User: My target is an alphaproteobacterial protein containing an adenylyltransferase SoFic-like C-terminal domain, and my binder is a nanobody.

Target, possibly one domain of the protein: MNAGEASVATEARGVAQTAKDTLALIEGMRVLMADYKQRIRADHPKGYSQDLLNELFRHPYTRIKYVEQELGVSRPTATKYLDTLAAAGFLDKQRIGRNNYYMNQRLVALFVDGAA

Starting nanobody: EVQLVESGGGVVQPGGSLRLSCAASGFSFRYQVLYWYRQAAGIERELIASILGEKFPYYVKSVKGRFTISRDNSENTMYLQMNSLRAEDTGLYYCAKYRLNDGYPDYDDLEDFFYWGQGTLVTVSS

The two are predicted to dock like this:
């Protein structure tokens, strides 16, 4: 194999690996959503809705205000949903300045571990 | 072709320990949530633990504090360390991963949602 053929083979392998990593990351996100759906529906059925699940995966974090807006629920109800999920380990509640943020740390971990 | 192969089951006295392994192939191991289920005679399979990456284990109440799930991405292997075993831990232990069938709207059977291994038998008896 000459140097030109070796270089082309290396570039082709790099492109194939990047596409494979992207597809695997997307599958991992879908599996994580399915895992959350199964566990939240089983353990916390009163607070579960597809709209809540979608909000948890819209960004790597959410806030009470976002849950109010996206679900059309009161602030006490949105707070109860998010605090229940944080106590159950689905979210990590962090205070940044005056505001509480609820981090989806498992979703963040997929991006960090899959970044290559 | 997804394959999951469990090993490490055996007979142990109450209070004893076992370490189970699940060798995985046919999918991108590092991105997946992976599961341990168990099945005692006469009941349905029950989730006991899951893990995402190295840092996000989950355990049901009955095993939390006694069992440790871990994984080695370089070996494509998941582990379950079982300590302080009790008679009620007796059963077939399965590793599992979600099967993402986008056109499959009917979830009547747990087996339809997952790829399963063949299981490894754990017997806790005096």
């Amino acid at each position: 194999m000459n140097a030109g053929e070796a270089s082309v083979a290396t570039e082709a392998r790099g492109v194939a690996q990047t596409a494979k990593d992207t597809l695997a990351l997307i599958e991992g996100m879908r599996v994580l959503m399915a895992d959350y759906k199964q566990r939240i529906r089983a353990d916390h059925p009163k607070g579960y809705s597809q709209d809540l699940l979608n909000e948890l995966f819209r960004h790597p974090y959410t806030r009470i205000k976002y849950v109010e807006q996206e679900l059309g629920v009161s602030r006490p109800t949105a707070t109860k949903y998010l605090d229940t999920l944080a106590a159950a380990g689905f979210l990590d509640k962090q205070r940044i300045g005056r505001n509480n943020y609820y981090m989806n740390q498992r979703l963040v971990a997929l991006f960090v571990d899959g970044a290559a | 072709e997804v394959q999951l192969v469990e090993s490490g089951g055996g007979v142990v006295q109450p209070g004893g320990s076992l370490r189970l392994s699940c060798a995985a192939s046919g999918f991108s191991f590092r991105y997946q949530v992976l599961y341990w289920y168990r099945q005692a005679a006469g009941i349905e399979r029950e989730l006991i633990a899951s893990i995402l990456g190295e840092k996000f284990p989950y355990y049901v109440k009955s095993v939390k504090g006694r069992f440790t799930i871990s994984r080695d991405n370089s070996e494509n292997t998941m582990y379950l360390q079982m300590n302080s075993l009790r008679a009620e831990d007796t059963g077939l232990y399965y590793c599992a991963k979600y099967r993402l069938n986008d056109g499959y709207p009917d979830y009547d059977d747990l087996e339809d949602f997952f790829y399963w291994g063949q299981g490894t038998l754990v017997t806790v008896s005096s």

How does this design sit?

Reply: It lies across a helical surface. With each chain numbered sequentially, rather than by an antibody scheme, CDR1 places Y31 against target A24, L25 and G114, while its Y35 hydrogen-bonds to target D35. In CDR2, L52 and F56 meet the helix around target R106. In CDR3, Y98 and L100 cover target V31. All structures and binding effects discussed here are computed, not measured.

User: What does Y35R do?

Reply: Binder Y35 both rests against and hydrogen-bonds to target D35. The substitution is computed to be unfavorable, so the starting design stays. No reliable pose emerges. Although arginine could pair with aspartate, this site may need the shape of the tyrosine ring.

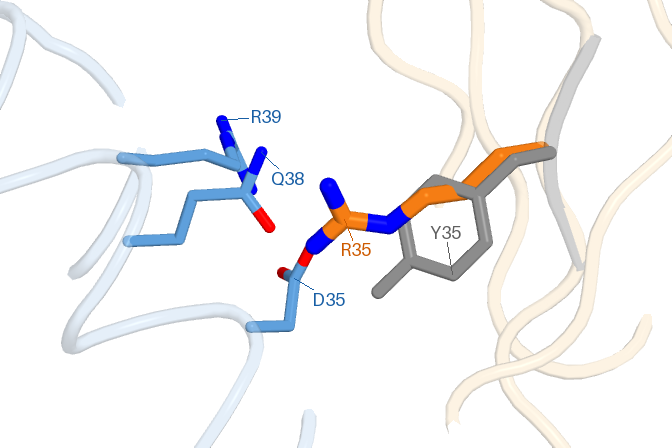
Y35R near target D35, Q38 and R39, with the old side chain gray, the new one orange and target residues blue. Throughout, dashed lines are the polar contacts of just the one model drawn; some don't hold up in repeat predictions, and the text doesn't count them.

User: And G53N, in CDR2?

Reply: Binder G53 only grazes target D113. Predicted affinity is higher, making this mutant the best design so far. N53 itself just brushes target A109. Elsewhere, CDR1 gains contacts with target V31, D35 and D113, while others disappear, including the salt bridge from binder K97 to target E27. These mixed shifts do not clearly explain the gain.

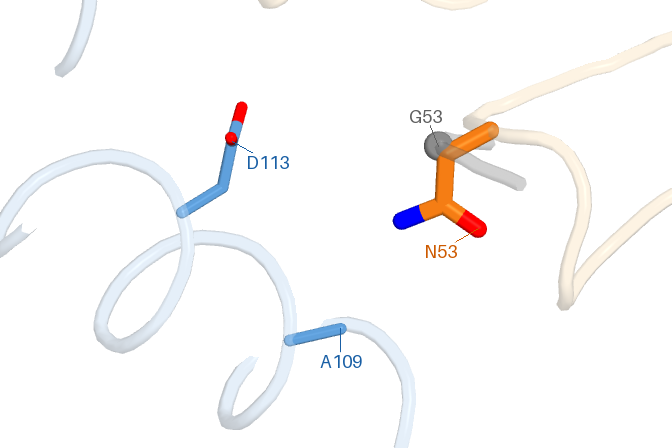
G53N beside target A109 and D113.

User: What about Y104L, in CDR3?

Reply: The tyrosine lies against target M33. The substitution is predicted to be neutral and is not kept. Leucine reaches the same methionine, suggesting that either hydrophobic side chain serves, though a hydrogen bond from the binder G103 backbone to target R30 is lost.

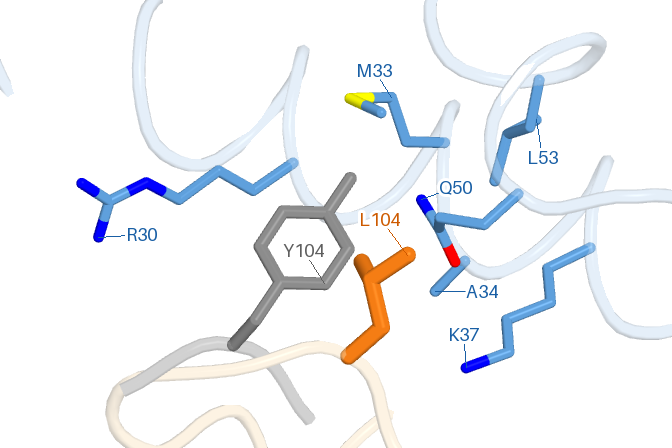
Y104L with target R30, M33, A34 and K37.

User: How does F56Y/L110Y fare?

Reply: Binder F56 rests on target Q105, R106 and A109, and binder L110, in CDR3, touches target Q38. This mutant scores far below the best design so far and cannot be placed with confidence. The added hydroxyl at 56 or the bulk at 110 may fit poorly, but their effects are not separable.

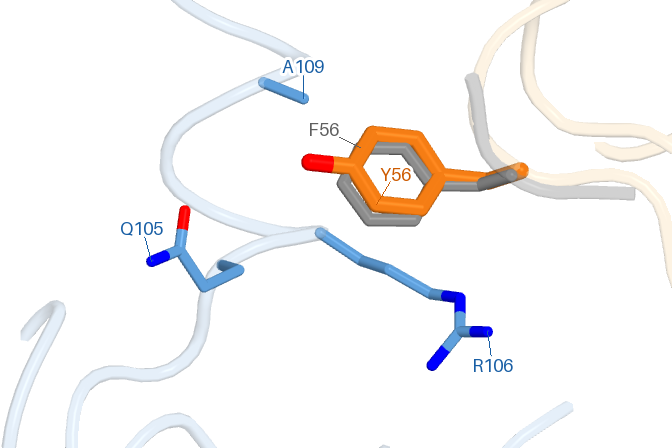
F56Y beside target Q105, R106 and A109.

User: What happens with Y31R?

Reply: Binder Y31 now nestles among target A24, L25, L110, D113 and G114. Arginine is strongly disfavored by the calculation, leaving no dependable pose. A flexible, charged side chain probably replaces a ring poorly on this largely nonpolar patch.

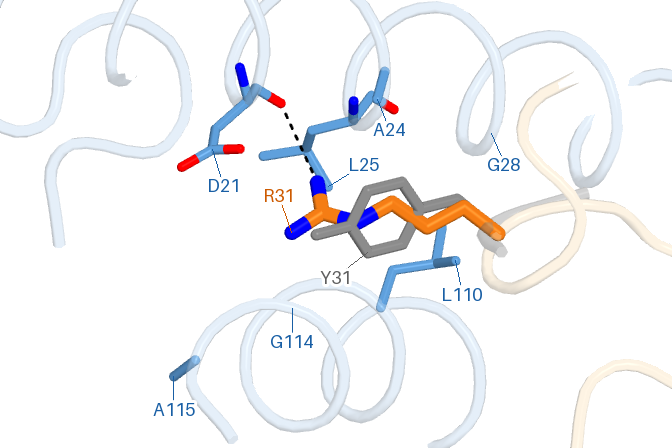
Y31R among target D21, A24, L25, L110 and G114.

User: And Y31L/L52W?

Reply: This replaces the same tyrosine along with binder L52, which touches target R106 and L110. Predicted affinity is much lower, and the binding mode is uncertain. Leucine may underfill the tyrosine's site, tryptophan may crowd its own, or both.

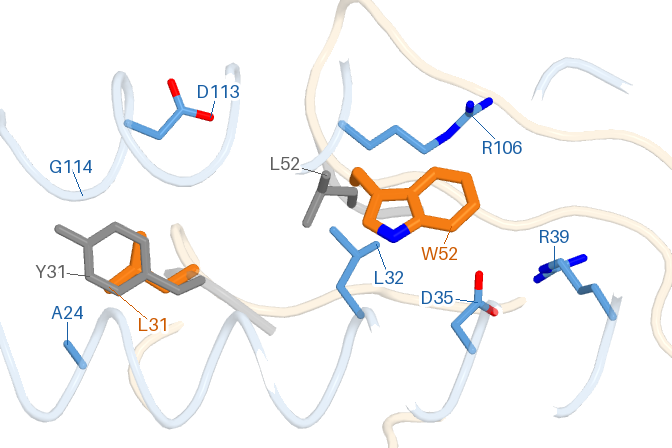
Y31L/L52W with target A24, L32, R106 and D113.

User: What does L100Q do?

Reply: Binder L100 lies across target E27, R30 and V31. The substitution is predicted to be strongly deleterious, with no convincing complex. Leucine likely suits the valine and the carbon stretches of the two charged side chains, where burying a polar amide would be costly.

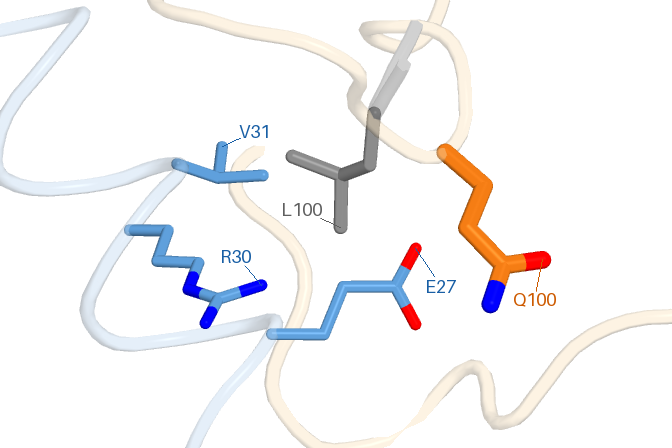
L100Q beside target E27, R30 and V31.

User: How about Y107S?

Reply: This CDR3 tyrosine leans on target A34 and K37. The mutant scores about level with the best design so far, and Y107 stays. Serine makes no lasting contact with the target, so the ring's packing seems to contribute little here.

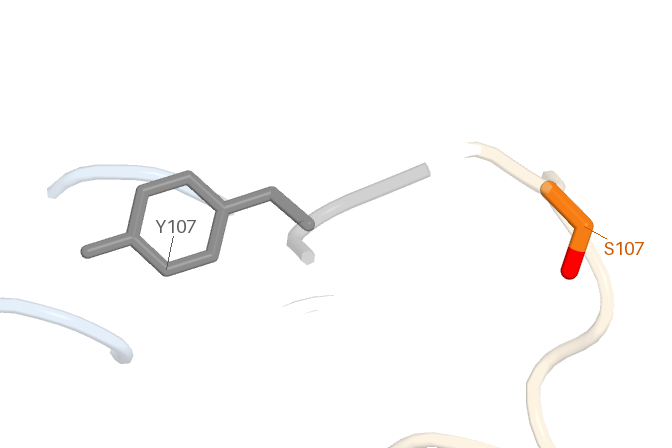
Y107S, with no target residue close enough to be drawn.

User: What about Y35N/Y58F?

Reply: Binder Y35 hydrogen-bonds to target D35, and Y58, in CDR2, rests on target R39. The pair is computed to be highly unfavorable and yields no trustworthy pose. Asparagine may be too short to reach the aspartate, though losing the hydroxyl at 58 could also matter.

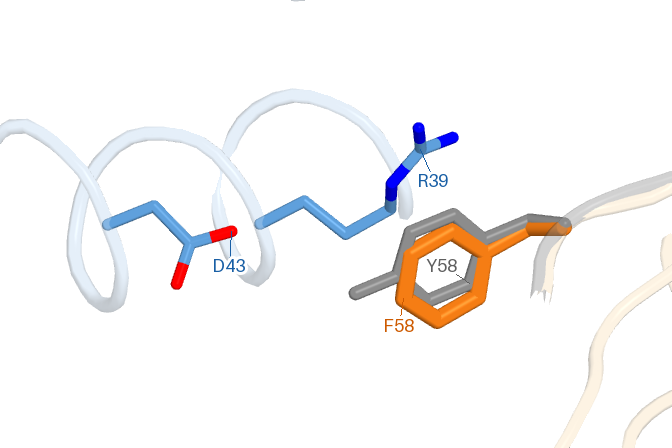
Y58F near target R39 and D43.

User: And Y31N/Q32V?

Reply: Binder Y31 covers the patch around target A24 and L25, while its neighbor Q32 touches target V31. The calculation heavily disfavors this mutant and settles on no clear placement. Loss of the ring is a plausible cause, as with Y31R, but Q32V may share responsibility.

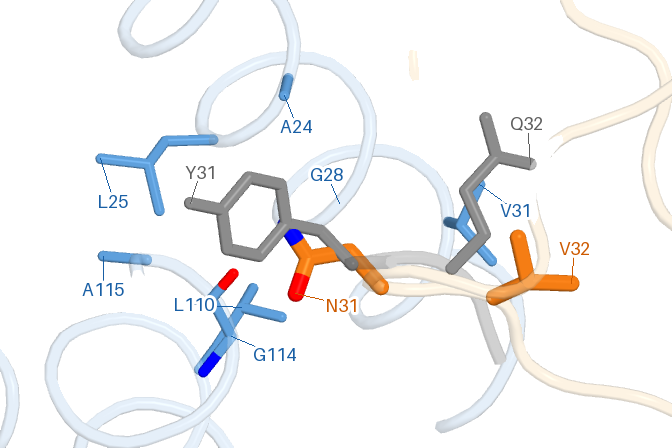
Y31N/Q32V with target A24, L25, V31 and L110.

User: What comes of Y98I/N101D?

Reply: In CDR3, Y98 sits on target V31 and A34 and hydrogen-bonds to target Q38 and the A34 backbone. Binder N101 only skims target R30. The pair is predicted to be beneficial and joins G53N in the best design so far. I98 contacts target V31, A34 and D35, while D101 has no steady partner. The tyrosine's hydrogen bonds are gone, as is one from binder Y37 to target Q38. A compact hydrophobic residue may fit this helix face better, but an indirect effect of N101D is also possible.

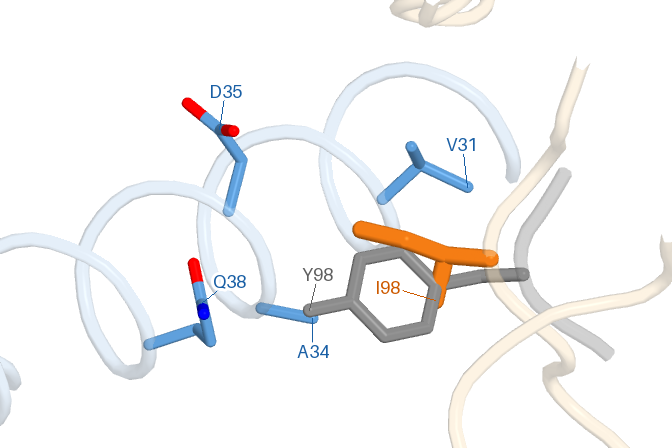
Y98I against target V31, A34, D35 and Q38.

User: How does F113L/F114Y fare?

Reply: Near the end of CDR3, F113 touches target Q38, while F114 makes no consistent contact. This mutant scores above the best design so far and replaces it. L113 still meets target Q38, and Y114 adds a hydrogen bond to it. Binder V33 regains contact with target D35, while binder R30 loses its hydrogen bond to the target D113 backbone. The new hydroxyl could explain the gain, though neither substitution is tested alone.

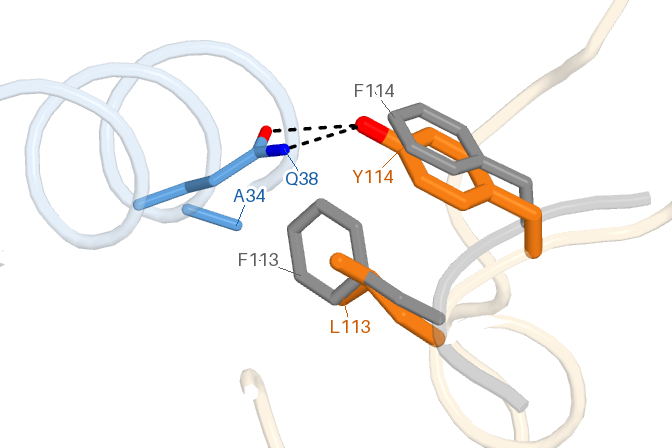
F113L/F114Y beside target A34 and Q38.

User: What about S28F/Y31W?

Reply: In CDR1, S28 touches target A24, and Y31, on its usual patch, now also hydrogen-bonds to target D21. Predicted affinity is lower, so neither substitution is kept. F28 spreads over target L23, A24 and E27. W31 retains the tyrosine's packing partners but hydrogen-bonds to target D113 instead of D21. The contacts give no obvious cause, though the extra bulk or the exchanged bond might be costly.

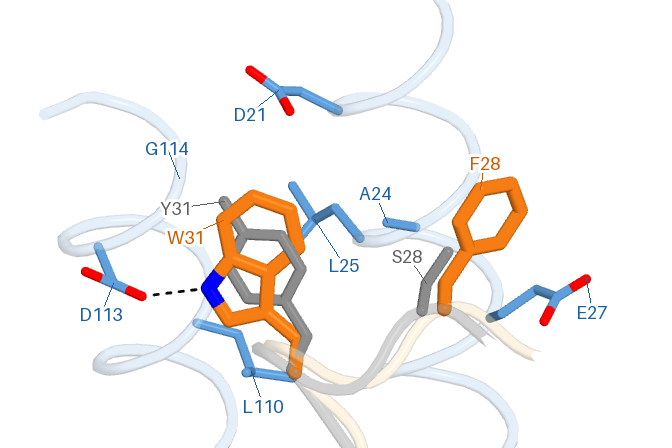
S28F/Y31W with target D21, A24, E27 and D113.

User: And F56R/Y114Q?

Reply: Binder F56 lies on target Q105, R106 and A109, and binder Y114 hydrogen-bonds to target Q38. The mutant scores far below the best design so far, without a credible pose. Arginine might be repelled by target R106, and glutamine might lack the tyrosine's reach.

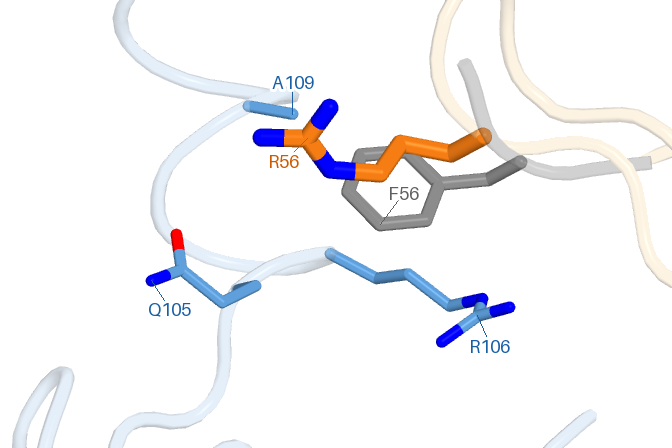
F56R beside target Q105, R106 and A109.

User: What does L100D do?

Reply: The leucine still covers target E27, R30 and V31. Aspartate is computed to be very unfavorable, and the pose is unresolved. Together with L100Q, this suggests that nonpolar packing matters more here than a possible salt bridge to target R30.

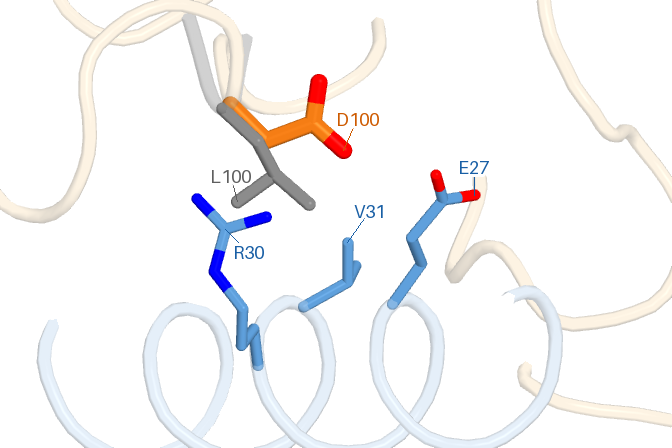
L100D near target E27, R30 and V31.

User: How about Y31D/Y58N?

Reply: Binder Y31 spans the patch between target D21 and D113, and binder Y58 meets target R39. The pair is predicted to be severely deleterious, with no well-defined complex. Both rings are lost, and aspartate would sit near two acidic residues, so either substitution could be responsible.

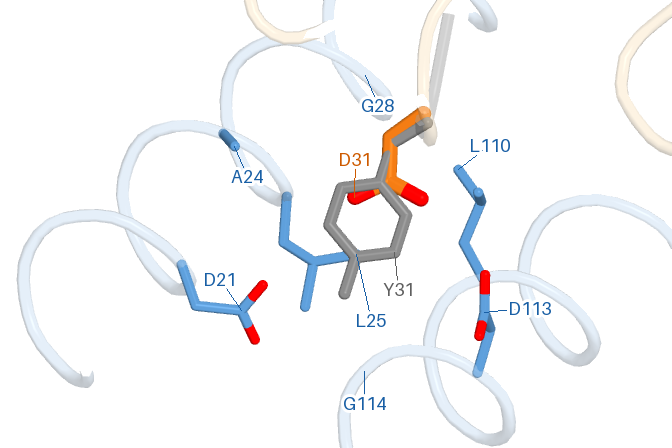
Y31D among target D21, A24, L25, L110 and D113.

User: Which design is best overall?

Reply: The one carrying G53N/Y98I/N101D/F113L/F114Y. Its predicted affinity is far higher than the starting design's, and its modelled interface is moderately confident.

Its sequence: EVQLVESGGGVVQPGGSLRLSCAASGFSFRYQVLYWYRQAAGIERELIASILNEKFPYYVKSVKGRFTISRDNSENTMYLQMNSLRAEDTGLYYCAKIRLDDGYPDYDDLEDLYYWGQGTLVTVSS

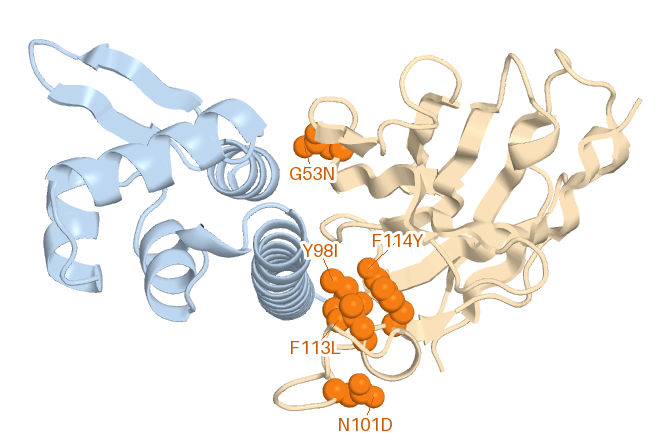
The whole final complex, with the target pale blue, the binder pale orange and side chains that differ from the start as orange spheres.

User: What does this target want from a binder?

Reply: The predictions favor nonpolar packing along its helices, bordered by tyrosine hydrogen bonds. On the binder, that means Y31 on the target A24/L25/L110 patch, Y35 at target D35, and hydrophobic residues at 98 and 100 around target V31. Judging from paired substitutions only, they also favor keeping binder L52 and F56 near target R106 and Y58 on target R39, and offering target Q38 a tyrosine at 114. Asparagine is preferred to glycine at binder 53, for unclear reasons, while 104 and 107 each tolerate losing their ring.

They disfavor polar or charged residues at binder 100 and arginine at 31 or 35, even with an opposite charge nearby. Enlarging 28 and 31 together is also disfavored, despite the broader contact.